# Reading a nanobody interface, one substitution at a time

An arginine at the end of a helix dominates this site: it is long and positively charged, with oily neighbours on the same helix. It belongs to a DNA primase/polymerase bifunctional N-terminal domain-containing protein, the target here. The binder is a nanobody of 122 residues. Every structure and every outcome below was computed by a prediction model, and none has been tested at the bench.

Target sequence: MRSRTAWVRCDGKRPITLAGAPASSTDPGTWSGWSQVRRATAGDGFGTMLGDGLGCWDLDHFDDQGARAFIDRIDEPIIFAERSVSGHGFHIFVRTDEAPGRRTGNIEFYSRHRFIRVTGDQFV

Starting nanobody: QVQLQESGGGLVQAGGSLRLSCAVSGSSVPLFNMDWYRQAPGKQRELVASLSFNGGTNYADSVKGRFTITRDNAKNTVYLQMNSLKPEDTAVYYCHAKDILAPFRGEDGNYWGQGTQVTVSS

The two are predicted to dock like this:
């Protein structure tokens, strides 16, 4: 994940460039490297753009047991799992081919053209 | 393969209590929405209680305050505690599960037990 040039700053869940202009999940020209976003101070956080083999399961209103059971049942190779900003959800980053996003109930799955705010609050 | 097995039914006097169990095998209970249904002779099957994967509960009006649905994740089992039983609670009780991951796998994800008889005598 860190080696990708698909990182951005953000305000809440709104992606922005290092300079604070709007960033686009479909325009790589608005993206930066990991080291750049970690040093930058624009906005209140940072995140990553999905695609090119990086996908994310976005779980909402799951407890720790549910998230653990979910991780045990998915087939994609897991890169990183974290708690979301709200503390009521989880992001499970995986290796997967690009496909249209899908949502059913409390589960969303994206593998392209989507911004995910990254917390770094690792869930093991 | 996911299978549901009910137990705990039987004959009980009005005012008594029973606890039904639904043991789930082949997958984890934490990722299922779980329900209890019942069907009395000559009547349609009706929802009695539901327990969503994240803990939300819902009850039929006829059983509110008397019945409680719970789960024990360590035992992979869902329970229906039935108190203050009435003759009109007499029915076959069915456990039902909906796997919340199933839509992402192109699966139906609905599973039913075979049912357990509850008979409440006056």

Numbering runs sequentially along each chain. The arginine is the target's R73. In the starting model, the binder's D99 formed a salt bridge with it, while L31 and L101 lay against it and the target's F70. Binder R105 hydrogen-bonded to R73's backbone, despite the like charges nearby. Elsewhere, binder F104 filled a pocket lined by target W57, R102, R103, T104, I107 and F109, and binder F53 and I100 covered target F62. Each mutant below is compared with the parent sequence, meaning the best design at that point.

## 1. S to A at position 28, D to E at position 99

This mutant paired a CDR1 substitution with one in CDR3, and together they were predicted to be damaging, though not severely. S28 had only grazed the target's A69, and A28 did the same. E99 kept the salt bridge to target R73. Glutamate is one carbon longer than aspartate, which may have strained the fit, but the contacts show no clear cause. The parent sequence stayed unchanged.

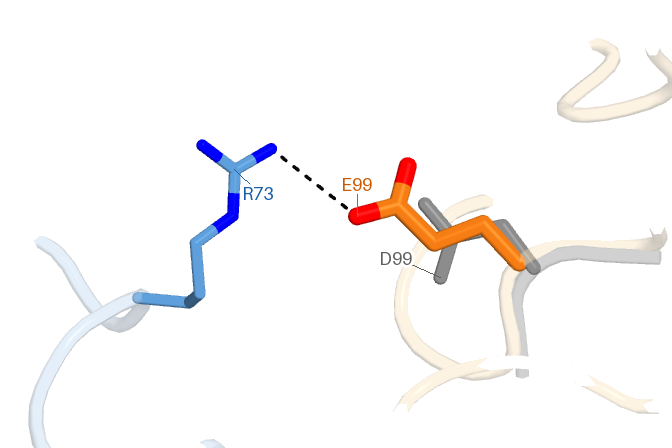
D to E at position 99, with the old side chain in gray, the new one in orange and target R73 in blue. These views use one predicted model apiece and draw its polar contacts as dashes; a bond that most other predictions lack is treated as absent in the text.

## 2. L to F at position 31

L31 sits in CDR1, over the target's helix. Phenylalanine here was predicted to be highly damaging. The leucine had nestled against target A69, F70 and R73; the model could not place the mutant reliably, so no new contacts can be read. The likeliest reason is size, since an aromatic ring is bulkier than leucine's side chain. The parent sequence was kept.

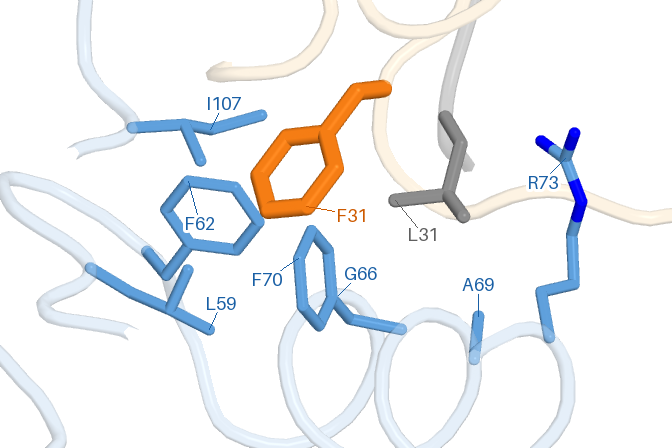
L to F at position 31, laid onto the earlier design's pose, near target A69, F70 and R73.

## 3. L to F at position 31, R to S at position 105

Here the same CDR1 substitution was joined by one in CDR3, and the pair was predicted to be highly damaging. R105 had hydrogen-bonded through its side chain to the backbone of target R73, and serine is too short to reach as far. But F31 alone had already brought a large loss, so the share due to S105 is unknown, and the model gave no dependable pose. The parent sequence stood.

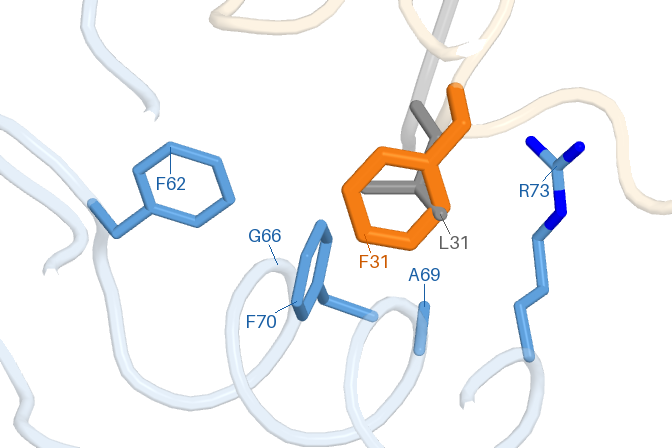
L to F at position 31, with target A69, F70 and R73.

## 4. F to H at position 53, P to I at position 103

These substitutions, in CDR2 and CDR3, were together predicted to be highly damaging. F53 had covered target F62 and N106. P103 had touched target T104 and made a hydrogen bond from its own backbone to R102. Histidine is more polar than phenylalanine and may suit the greasy F62 less well, but the two changes cannot be separated, and the mutant's pose was uncertain. Neither was carried forward.

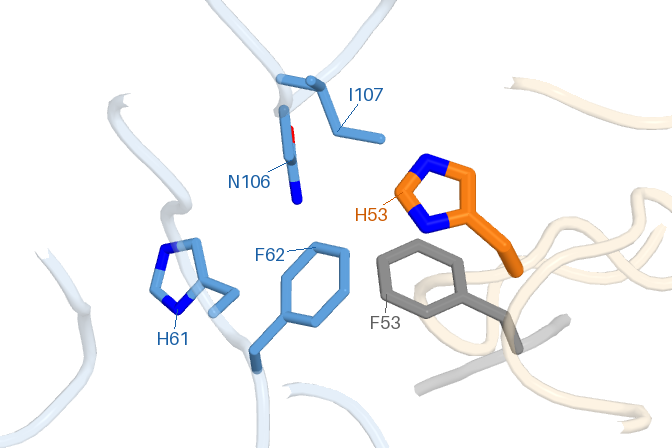
F to H at position 53, with target F62 and N106.

## 5. R to K at position 105

Lysine in place of this CDR3 arginine was predicted to be tolerated, with essentially no change. K105 still hydrogen-bonded to the backbone of target R73, and still sat near that residue's like charge. Both side chains are long and positively charged, which probably explains the even result. With nothing gained, the parent sequence kept its arginine.

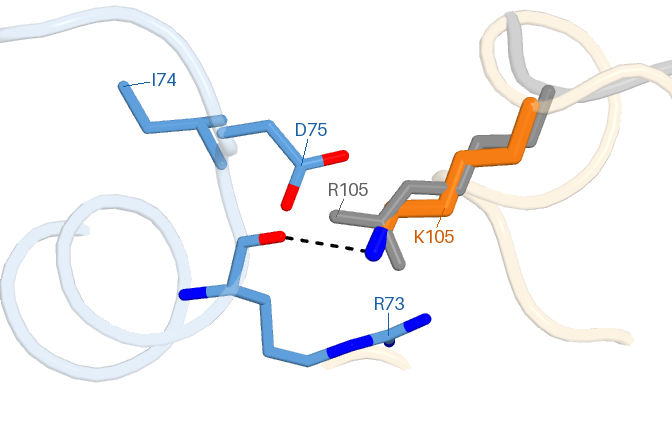
R to K at position 105, with target R73, I74 and D75.

## 6. P to L at position 30

P30 neighbours L31 in CDR1, at the edge of the contact with the helix. Leucine was predicted to be advantageous, by a clear margin. The proline had only brushed target A69, whereas L30 settled against both A69 and Q65. Two contacts also appeared elsewhere: binder S27 hydrogen-bonded to target R73, and binder R105 formed a salt bridge with target D75. Leucine's longer, flexible side chain probably covers the helix better. L30 was carried forward into a new parent sequence.

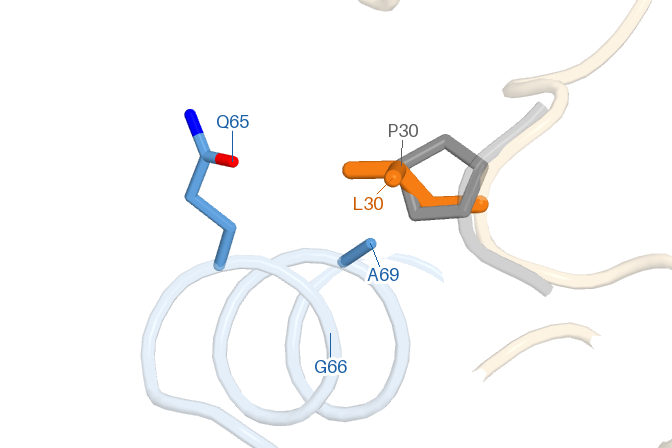
P to L at position 30, with target Q65 and A69.

## 7. L to Y at position 31, L to R at position 101

This mutant changed two leucines, one in CDR1 and one in CDR3, and was predicted to be highly damaging. In the parent, L31 lay on target A69, F70 and R73, and L101 on W57, F70 and R73. An arginine at 101 would bring positive charge towards R73, a plausible source of repulsion. Still, the model settled on no clear pose, and the two effects are entangled. The parent sequence remained.

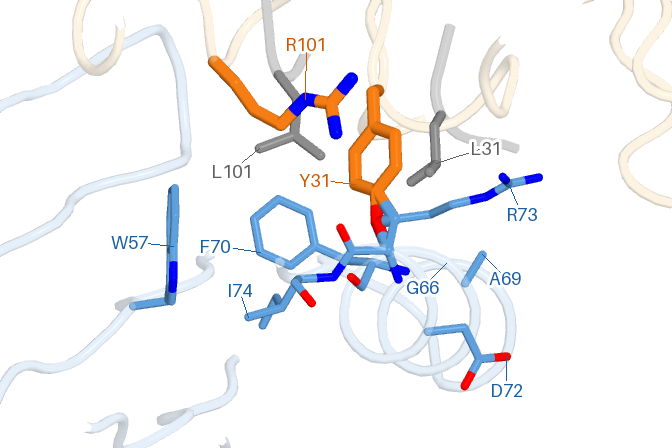
L to Y at position 31 and L to R at position 101, with target W57, F70 and R73.

## 8. F to K at position 104

F104 is the CDR3 residue buried in the pocket on the target's strands. Lysine was predicted to be highly damaging there. The ring had touched target W57, R102, T104, I107 and F109, and no trustworthy placement replaced it. Lysine swaps an oily ring for a positive charge, a poor match for a pocket with W57, I107 and F109 in its walls and R102 beside it. The parent sequence kept F104.

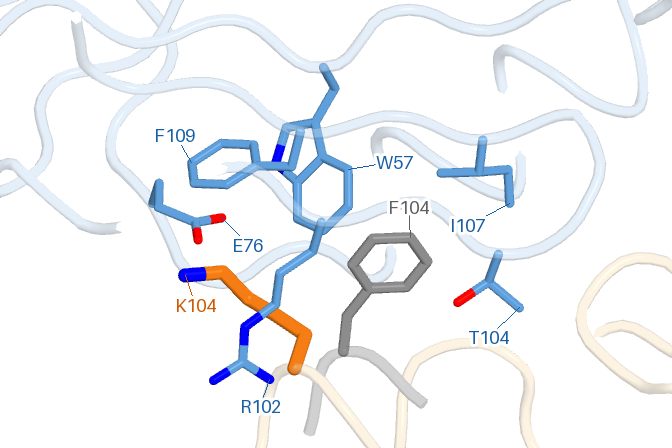
F to K at position 104, with target W57, R102, I107 and F109.

## 9. L to W at position 30, F to D at position 53

The newly acquired L30 became tryptophan, while F53 in CDR2 became aspartate. The combination was predicted to be highly damaging. L30 had covered target Q65 and A69, and F53 had covered F62 and N106. Aspartate offers a charge where target F62 had an aromatic partner, which is a likely problem. Whether W30 was harmful too cannot be told, as the pose was unclear. Both changes were dropped.

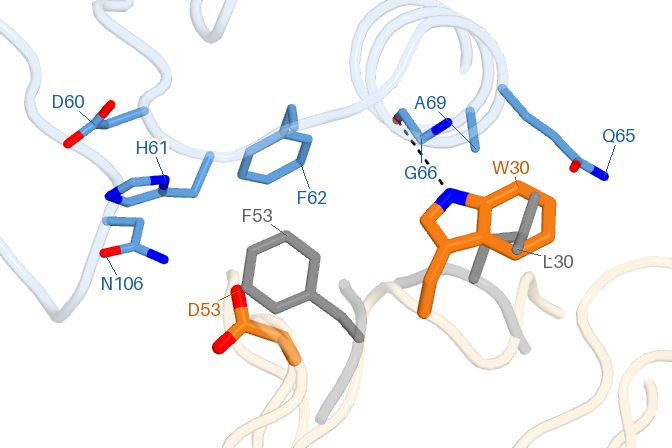
L to W at position 30 and F to D at position 53, with target F62, Q65, A69 and N106.

## 10. L to Y at position 31

Tyrosine was now tried at this CDR1 position on its own, and it was predicted to be highly damaging. This time the contacts could be read. Y31 still touched target A69 and R73 but lost F70. Binder S27 lost its hydrogen bond to R73, and binder I100 its contact with F62. As with phenylalanine, a ring is probably too bulky here. L31 stayed in the parent sequence.

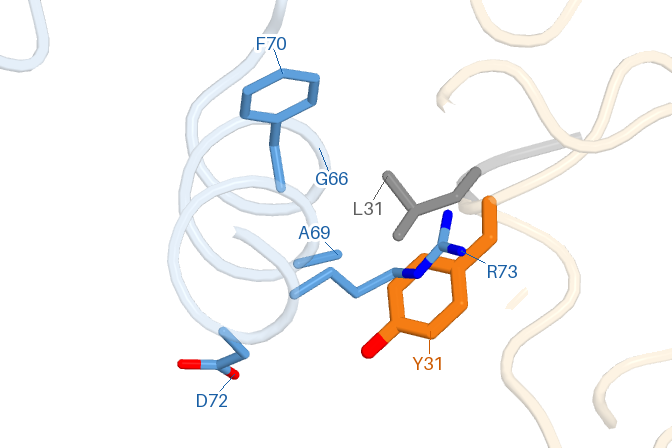
L to Y at position 31, with target A69, F70 and R73.

## 11. F to L at position 104

Leucine is a milder change than lysine in the strand pocket, for it remains oily. It was nevertheless predicted to be highly damaging. L104 kept target W57, R102, T104 and I107, touched R103, and even gained a hydrogen bond from its backbone to R102. What it lost was F109. Leucine is smaller and has no ring, so it probably fills the pocket less fully. F104 was retained.

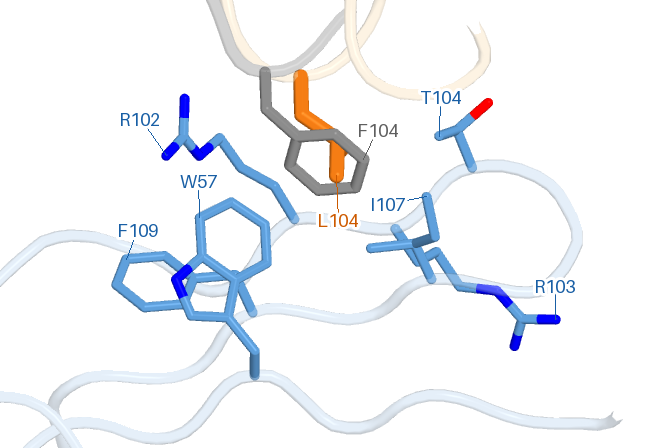
F to L at position 104, with target W57, R102, I107 and F109.

## 12. L to Y at position 101, R to F at position 105

Both substitutions fell in CDR3, and the pair was predicted to be highly damaging. L101 had rested on target W57, F70 and R73. R105 had bonded to the backbone of R73 and formed a salt bridge with D75. Phenylalanine has no charge to offer D75, a probable cost, but the part played by Y101 is unknown, and the pose was not reliable. The parent sequence held.

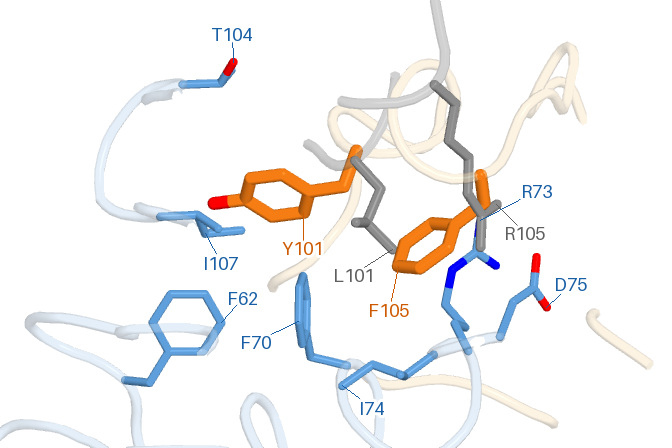
L to Y at position 101 and R to F at position 105, with target F70, R73 and D75.

## 13. D to Y at position 99

Tyrosine replaced the CDR3 aspartate that paired with target R73, and was predicted to be tolerated, with almost no net change. That is surprising on the contacts alone: the salt bridge vanished, Y99 only skimmed R73, and binder S27 and L101 lost their own contacts with that arginine. The contacts do not show what made up for this. The salt bridge may simply matter less than it appears. D99 stayed in the parent sequence.

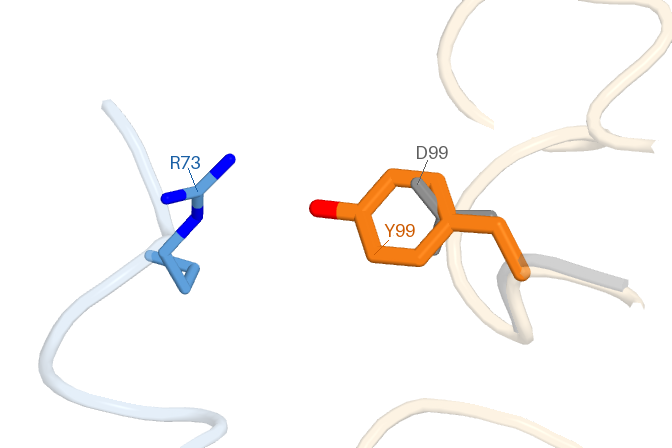
D to Y at position 99, with target R73.

## 14. F to L at position 32, L to I at position 101

One substitution lay in CDR1 and the other in CDR3. Together they were predicted to be advantageous, by a clear margin. Neither F32 nor L32 had a lasting contact with the target. I101 kept target F70 and R73 but gave up W57. Isoleucine preserves the oily character and size of leucine, which may explain why the position still worked, but the contacts do not account for the gain or show which change earned it. Both were carried forward, giving a new parent sequence.

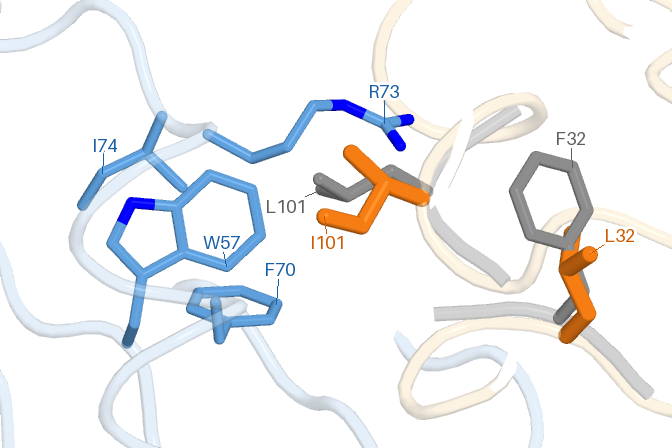
F to L at position 32 and L to I at position 101, with target W57, F70 and R73.

## 15. N to R at position 54

N54, in CDR2, used its side chain to hydrogen-bond to the backbone of target H61. Arginine was predicted to be highly damaging. R54 lay against H61 and hydrogen-bonded to target N106, but the original bond was gone, and neighbouring F53 lost its contact with N106. Arginine's greater length and charge probably disturbed a compact arrangement. The parent sequence kept N54.

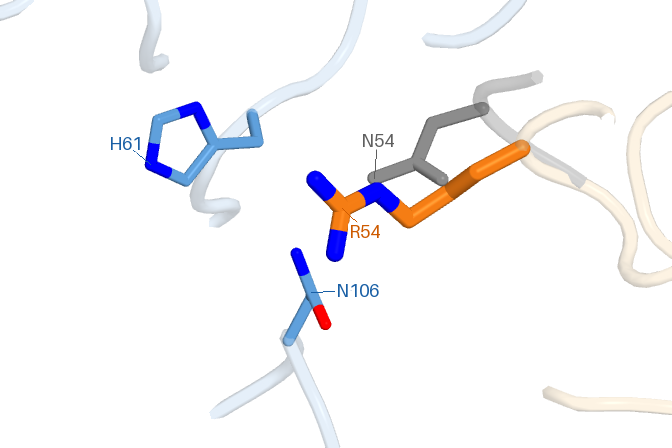
N to R at position 54, with target H61 and N106.

## 16. D to E at position 99, I to T at position 100

These adjacent CDR3 substitutions were together predicted to be highly damaging. D99 had paired with target R73, while I100 had sat against F62 and I107. Threonine is more polar than isoleucine, so it probably suits those two oily residues less well. The model offered no firm pose, and the two effects cannot be split. Neither change was kept.

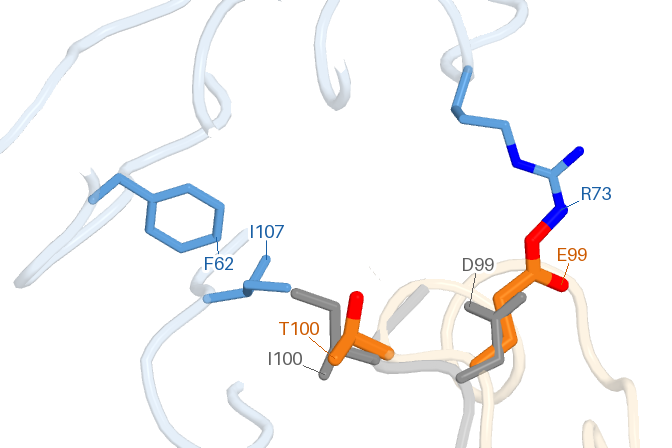
D to E at position 99 and I to T at position 100, with target F62, R73 and I107.

## The best design

The best sequence overall was the mutant from trial 14, carrying L30, L32 and I101. It was predicted to be a large improvement on the starting nanobody, with a confidently modelled interface.

Final nanobody: QVQLQESGGGLVQAGGSLRLSCAVSGSSVLLLNMDWYRQAPGKQRELVASLSFNGGTNYADSVKGRFTITRDNAKNTVYLQMNSLKPEDTAVYYCHAKDIIAPFRGEDGNYWGQGTQVTVSS

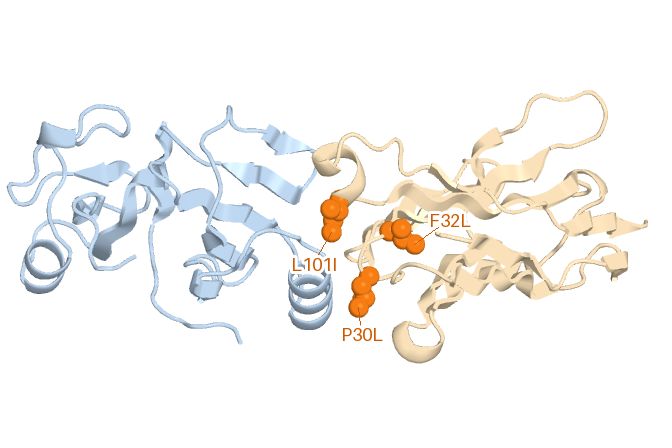
The whole final complex, with the target in pale blue, the binder in pale orange and the changed side chains as orange spheres.

## What this target wants from a binder

The predictions favor an oily surface over the target's helix. Position 31 wants leucine: both aromatic replacements tried alone were damaging. Position 30 favored leucine over proline, while tryptophan was tried only alongside another change. Position 101 accepted isoleucine; arginine and tyrosine appeared only in failing pairs, so caution there is reasonable but unproven.

The strand pocket gives the clearest lesson. Position 104 wants phenylalanine, because neither a charged chain nor a smaller oily one sufficed. Oily residues at 53 and 100, facing target F62, also look worth keeping, though their replacements were never tested alone.

Among the polar positions, 54 favors asparagine over arginine. Position 105 accepts a long positive chain, arginine or lysine, near target R73 and D75. At 99, the obvious salt bridge to R73 seems dispensable, since tyrosine was tolerated, and glutamate appeared only in pairs that fared worse. The predictions therefore favor protecting the snug oily contacts first, and judging a charge pair by testing it, not by its looks.